# Mutating a minibinder against a rubrerythrin domain protein

The target is a rubrerythrin diiron-binding domain-containing protein from Bacillales.

Target sequence: MQYYLRQSSENTEIVDELTKAINGEYSAIHCYEQLANQSPNTEINNRILEIRNDEIRHYQTFSHLYASLTGNQPSPKQTEQCAADFRSGILASFKDEQETVDFYYEIARKTNNPVIREAFTQAAADEQNHAVWFLYFMNRH

Starting binder, 64 residues: MLSPRIEFKIYLIFVLLSKALNDDSDLSDEEKVKKVHKEAFRLGEKIDSMNDEEFIKFAKEYKQ

Predicted structure:
């Protein structure tokens, strides 16, 4: 009971939020590799792989934060099936990225931990950049 | 179903990007995307700081 009572509701909430973020990033890493392979040209392929590199960095950052708070490595799971074709994948990615901007920014605004705030603020900015790129791809195809 | 704020932010990005891509400036497409990203993020932060009444007013005025 005593160690159970030492956990604050804030720590429980941020660990749950980190878990969702890690799973989302893990899913994006896998789905964006598939999406890049479906790309109609090298320019789009290269840009999607650069976006995927941002997701790898986010995954690593959030996994480090998770381990620092819990003492354990995360067990990431792919939570979404990747879209079957390029156009449906671009549309799904655009929506997911814009929703993720809001999710990460809300985490950043709520936290009292400056390390977590900086990580999610930077990640939210990156996800906003990604959403604009995916909308750009929809306009060119 | 997306929230009204997320739906408006999607509309916002579409408007900003369409305007930037139709602009006859010397900016490359990458520079145009970077400009849209910066403005979309700034406006998104502004929208998120609003209460519902402020948001509804802002969205209506923006669409005019």
């Amino acid at each position: 009971m005593q160690y159970y009572l030492r956990q604050s509701s804030e720590n429980t909430e941020i660990v749950d939020e980190l878990t969702k973020a890690i799973n989302g990033e893990y899913s994006a890493i896998h789905c964006y590799e598939q999406l890049a392979n479906q790309s109609p040209n090298t320019e789009i392929n290269n840009r999607i792989l650069e976006i995927r590199n941002d997701e790898i960095r986010h995954y690593q950052t959030f996994s480090h934060l998770y381990a620092s708070l819990t003492g354990n490595q995360p067990s990431p799971k792919q939570t979404e099936q990747c879209a079957a074709d390029f156009r449906s994948g671009i549309l799904a990615s655009f929506k997911d990225e814009q929703e993720t901007v809001d999710f990460y920014y809300e985490i950043a605004r709520k936290t009292n931990n400056p390390v977590i705030r900086e990580a999610f603020t930077q990640a939210a900015a990156d996800e906003q950049n990604h959403a604009v790129w995916f909308l750009y791809f929809m306009n060119r195809h | 179903m997306l929230s009204p704020r997320i739906e408006f932010k999607i509309y916002l990005i579409f408007v900003l990007l369409s305007k930037a891509l139709n602009d006859d400036s010397d900016l490359s497409d990458e520079e145009k995307v970077k400009k849209v990203h910066k403005e979309a993020f700034r406006l998104g932060e502004k929208i998120d700081s609003m209460n519902d009444e402020e948001f509804i007013k802002f969205a209506k005025e923006y669409k005019q």

All structures and binding outcomes here are predictions, with no experiment behind them.

## Round 1: V33→T

Binder V33, in helix 2, rests against target V132, W133 and Y136. The V33→T mutant is classified as strongly reducing predicted affinity, so the starting design remains the parent. The mutant cannot be placed reliably on the target. Threonine is about the size of valine, which suggests that its hydroxyl suits this nonpolar patch poorly.

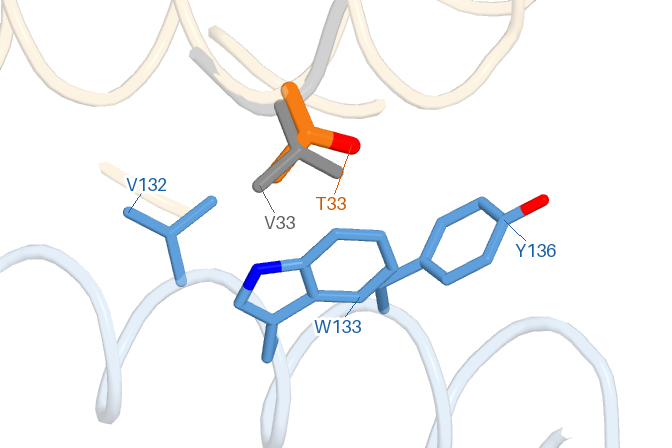
V33→T, with the old side chain in gray, the new one in orange, and target V132, W133 and Y136 in blue. Only one of the repeated predictions is pictured each time, with dashes for its possible hydrogen bonds; the discussion ignores those that don't recur across predictions.

## Round 2: L17→I and H37→D

Binder L17, in helix 1, touches target L135 and Y136. Binder H37, in helix 2, meets target Q128 and N129 and hydrogen-bonds to the A125 backbone. With both mutations applied, predicted binding is greatly enhanced, and this design becomes the parent.

I17 adds target N139 to its contacts, while D37 hydrogen-bonds to target N129 and leaves A125 and Q128. Either change could account for the gain.

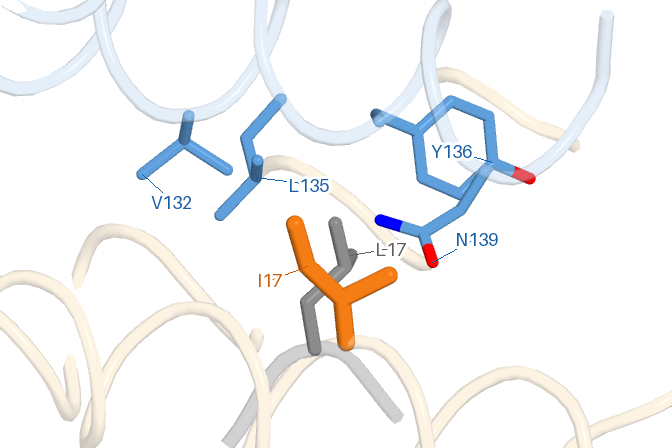
L17→I with target V132, L135, Y136 and N139.

## Round 3: D29→E

Binder D29, in helix 2, lies against target W133 and Y136, hydrogen-bonds to Y136 and forms a salt bridge with R140, close to the like-charged E43. Incorporating D29→E is predicted to reduce affinity sharply, and the parent stays. E29 keeps the salt bridge and still touches target Y136, but loses the hydrogen bond and the W133 contact. The extra methylene probably pushes the carboxylate out of position.

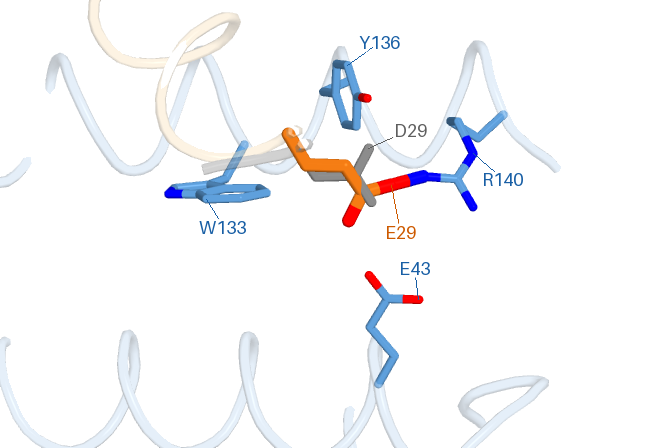
D29→E with target E43, W133, Y136 and R140.

## Round 4: I13→T

Binder I13, in helix 1, contacts target V132 and L135. The I13→T mutant is computed to be strongly affinity-reducing and is dropped. T13 touches target F94 and L135 but no longer V132. A smaller, more polar side chain likely covers this hydrophobic surface less well.

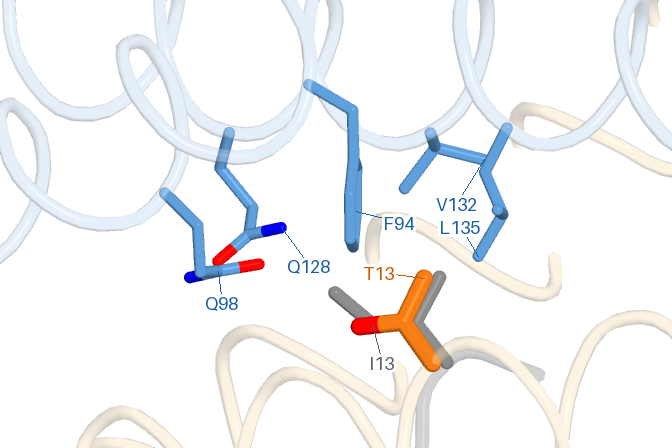
I13→T with target F94, Q98, Q128, V132 and L135.

## Round 5: D37→S

Binder D37 touches target N129 and hydrogen-bonds to it. With D37→S applied, modelled binding is enhanced, and the mutation is carried forward.

S37 keeps both interactions. Binder A40 now reaches target Q128 and binder F41 reaches target V101 and A124, while helix 1 loses contacts with target E99 and N139. Serine may let helix 2 settle more comfortably than aspartate does.

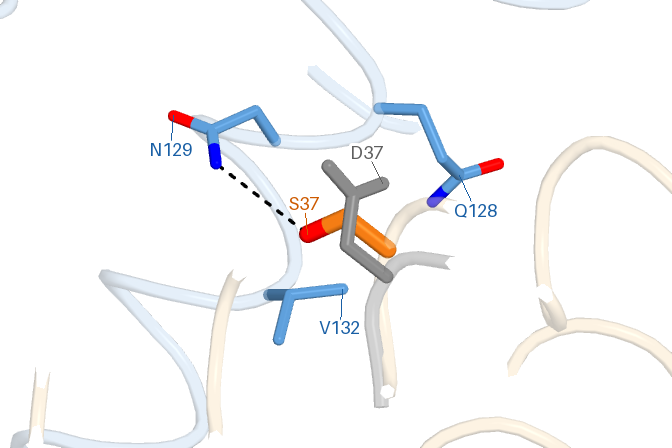
D37→S with target Q128, N129 and V132.

## Round 6: V36→E

Binder V36, in helix 2, sits against target V132. Incorporating V36→E is expected to reduce affinity, so valine stays. E36 finds no consistent partner on the target, presumably because a carboxylate has little to gain beside a nonpolar side chain.

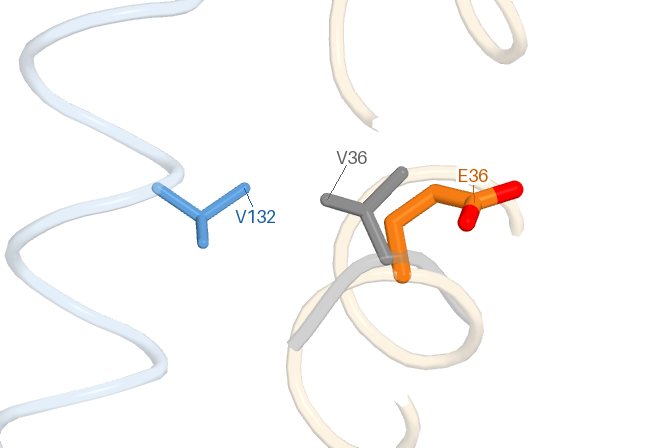
V36→E with target V132.

## Round 7: I17→L and S37→E

Binder I17 touches target V132, L135 and Y136, and binder S37 hydrogen-bonds to target N129. The double mutant is predicted to be roughly affinity-neutral, and the parent is unchanged.

L17 loses target V132, while E37 keeps the hydrogen bond and adds target Q128. Position 37 appears able to hold a longer, charged side chain, although the two mutations could be offsetting each other.

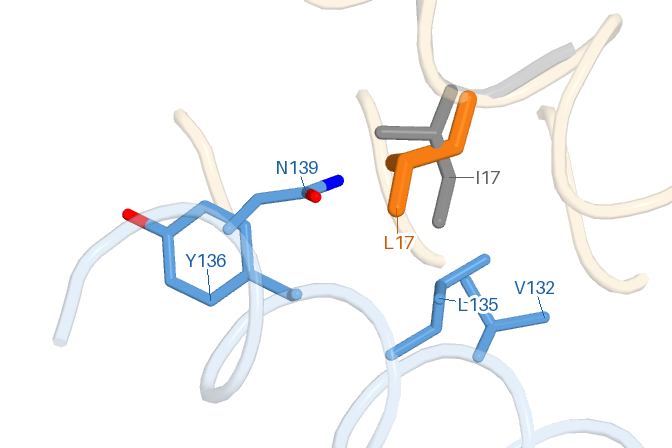
I17→L with target V132, L135, Y136 and N139.

## Round 8: K9→E and V36→I

Binder K9, in helix 1, forms a salt bridge with target D102, and binder V36 touches target V132. With both mutations applied, predicted binding is reduced, and neither is kept.

E9 hydrogen-bonds to target Q98 but puts a negative charge beside D102, while I36 retains target V132. Turning attraction into repulsion is a plausible cause, though the bulkier isoleucine may also contribute.

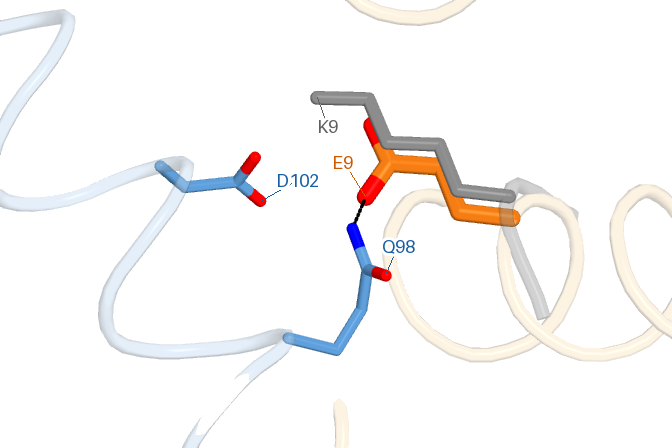
K9→E with target Q98 and D102.

## Round 9: E45→P

Binder E45, in helix 2, leans on target Y105. Incorporating E45→P is predicted to leave affinity about the same, and the parent stays. P45 still meets target Y105, while binder S37 loses its hydrogen bond to target N129. Proline often disrupts helices, but enough of the interface seems to survive here.

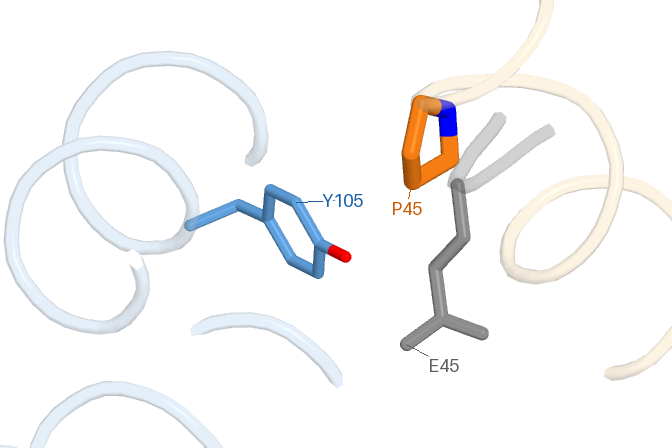
E45→P with target Y105.

## Round 10: D29→W

Binder D29 touches target W133, hydrogen-bonds to Y136 and pairs with R140. The D29→W mutant is classified as strongly reducing predicted affinity and is discarded.

W29 retains only a packing contact with target Y136, and binder L21 and V33 both lose touch with that tyrosine. The indole cannot replace the salt bridge, and its bulk probably unsettles its neighbors.

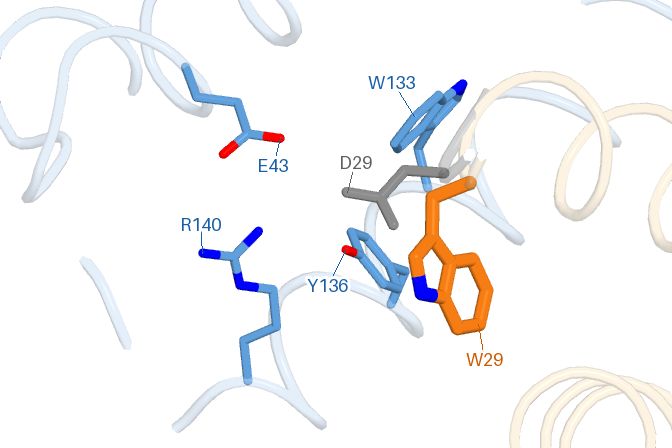
D29→W with target E43, W133, Y136 and R140.

## Round 11: I17→V

Binder I17 lies across target V132, L135 and Y136. With I17→V applied, computed binding is roughly maintained, and isoleucine stays. V17 keeps target L135 and Y136 but loses V132, while binder L21 gains target N139 and R140. A shorter hydrophobic side chain appears sufficient here.

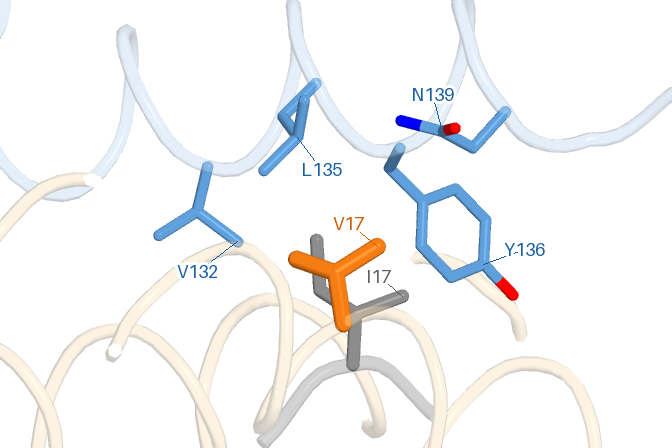
I17→V with target V132, L135, Y136 and N139.

## Round 12: I10→L

In the parent, binder I10 in helix 1 touches only target F94. Incorporating I10→L is predicted to boost affinity, and the mutant becomes the parent.

L10 spans target F94, K95 and Q98. Binder I6 also gains contact with target E99, and binder K9 with target Q98 and D102. Moving the side-chain branch away from the backbone may help this part of helix 1 fit more snugly.

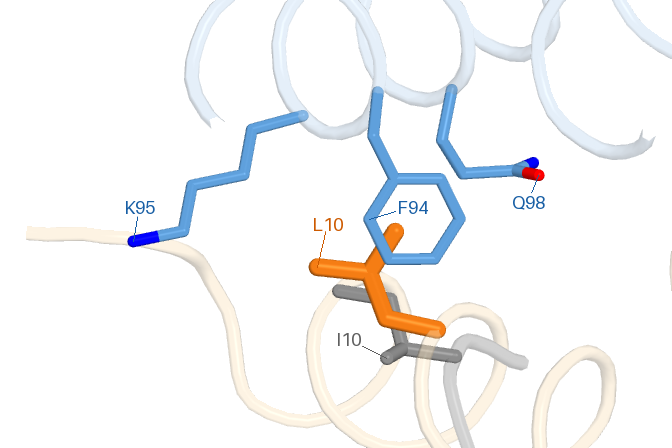
I10→L with target F94, K95 and Q98.

## Round 13: F41→T and E45→N

In helix 2, binder F41 covers target V101, Y105, A124, A125 and Q128, and binder E45 hydrogen-bonds to target Y105. The double mutant is computed to be about affinity-neutral and is not adopted.

T41 only grazes target Y105 and Q128, and N45 only brushes target Y105 and R109. A new salt bridge from binder D48 to target R109 may compensate, or the lost contacts may matter little.

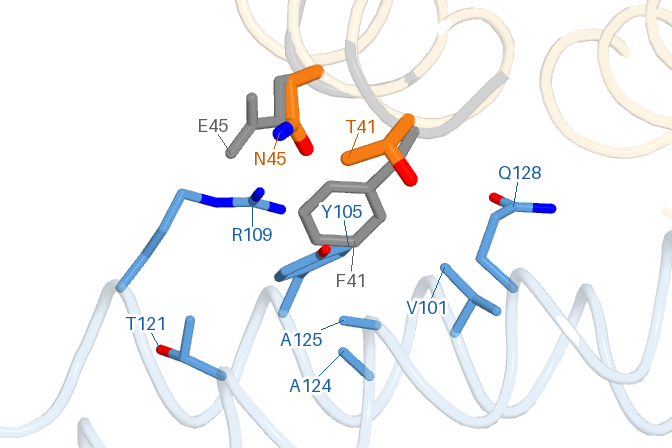
F41→T and E45→N with target V101, Y105, R109, A124, A125 and Q128.

## Round 14: D29→F and F41→Y

Binder D29 engages target W133, Y136 and R140, while binder F41 covers the patch around target Y105 and Q128. With both mutations applied, predicted binding is greatly reduced, and the parent stays.

No reliable binding arrangement emerges, so the new contacts are unknown. Loss of the aspartate is a likely cause given rounds 3 and 10, but the effect of Y41 cannot be separated from it.

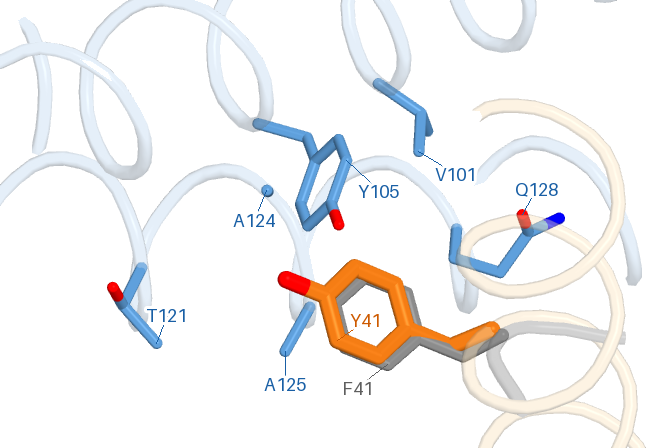
F41→Y with target V101, Y105, A124, A125 and Q128.

## Round 15: I17→L

Binder I17 now contacts target V132, L135, Y136 and N139. Incorporating I17→L alone is not expected to alter affinity appreciably, and isoleucine is retained.

L17 keeps all of these except N139, and binder D29 loses target W133. Since restoring leucine makes little difference, the gain in round 2 may owe more to position 37, though the background has since changed.

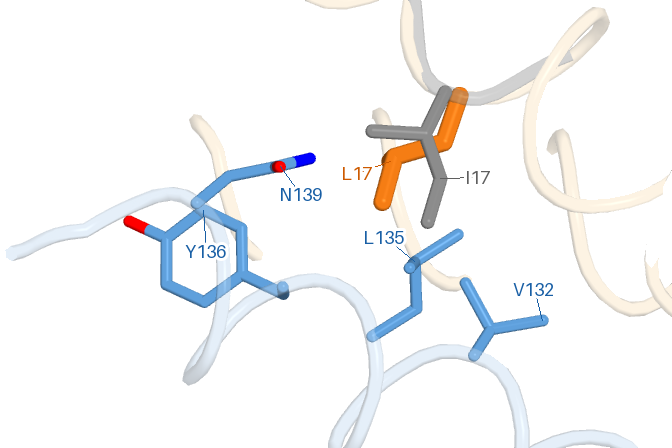
I17→L with target V132, L135, Y136 and N139.

## Round 16: S37→A

Binder S37 touches target N129, without a hydrogen bond in this parent. The S37→A mutant is predicted to be essentially affinity-neutral, so serine stays. A37 meets target Q128, N129 and V132, and the serine hydroxyl appears dispensable.

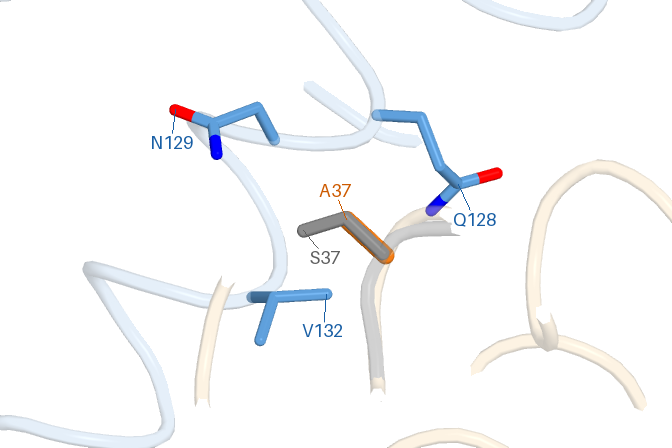
S37→A with target Q128, N129 and V132.

## Round 17: V33→F

Binder V33 nestles among target V132, W133 and Y136. With V33→F applied, modelled binding is greatly reduced, and the mutation is dropped. F33 reaches the same residues, but binder D29 loses its packing against target W133 and Y136, and binder L10 loses target K95. The ring is probably too large for the site and displaces other contacts.

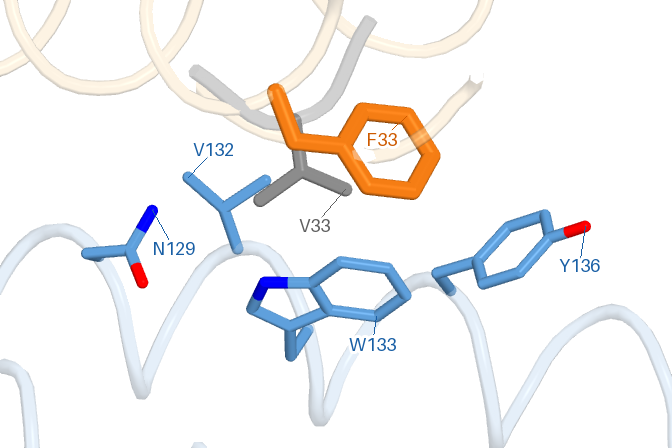
V33→F with target N129, V132, W133 and Y136.

## Round 18: F41→S

Binder F41 spreads over target V101, Y105, A124, A125 and Q128. Incorporating F41→S is predicted to change affinity little, and the parent stays.

S41 makes only glancing contact with target Y105 and Q128, and binder E45 leaves target Y105. As in round 13, binder D48 gains a salt bridge with target R109, which may offset the missing ring.

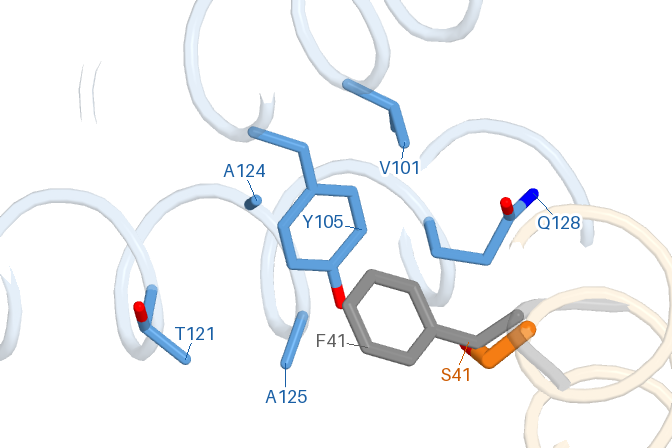
F41→S with target V101, Y105, A124, A125 and Q128.

## Round 19: E30→D

Binder E30, in helix 2, forms a salt bridge with target R47 and touches W133. The E30→D mutant is computed to be about affinity-neutral and is not carried forward. D30 preserves both interactions, perhaps because the flexible arginine can reach an acid of either length.

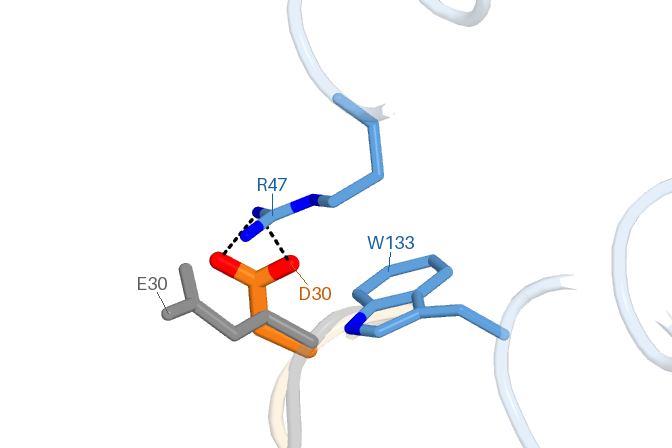
E30→D with target R47 and W133.

## The resulting design: I10→L, L17→I and H37→S

The best design overall comes from round 12. Its interface is confidently modelled, and it is predicted to bind far better than the starting design.

Final binder: MLSPRIEFKLYLIFVLISKALNDDSDLSDEEKVKKVSKEAFRLGEKIDSMNDEEFIKFAKEYKQ

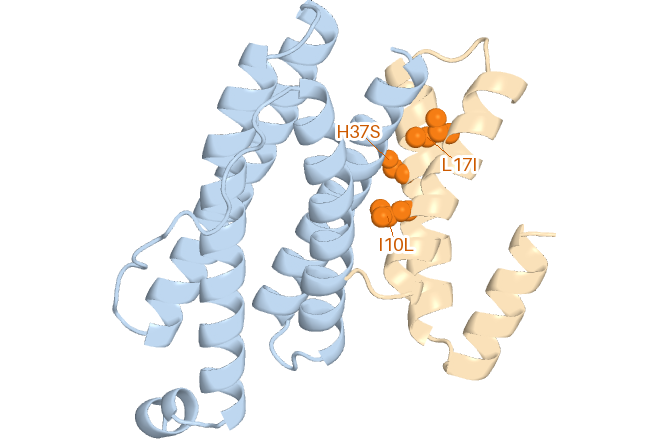
The final complex, with the target in pale blue, the binder in pale orange, and the side chains that differ from the start as orange spheres.

## What this target wants from a binder

The predictions favor a closely fitted aliphatic surface against target V132, W133, L135 and Y136. Binder position 33 prefers valine to both a polar residue of similar size and a large aromatic. Binder I13 and V36 also fare better than the polar or charged replacements tried, while position 17 accepts isoleucine, leucine or valine.

Beside this patch, the predictions strongly favor aspartate at binder position 29, where it both hydrogen-bonds to target Y136 and pairs with R140. Even glutamate is a poor substitute, whereas either acid serves at binder position 30, opposite target R47.

On helix 1, binder L10 is favored over isoleucine against target F94, K95 and Q98. Binder K9 is probably worth keeping opposite target D102, although its charge reversal is tested only alongside another mutation. At binder position 37, facing target N129, serine is favored over aspartate, and alanine does about as well as serine. Binder positions 41 and 45 tolerate substantial change despite the broad contacts of F41.

The changes to avoid, by these predictions, are polar or charged residues at binder positions 13, 33 and 36, aromatic bulk at 33, replacement of D29, and probably a negative charge at position 9.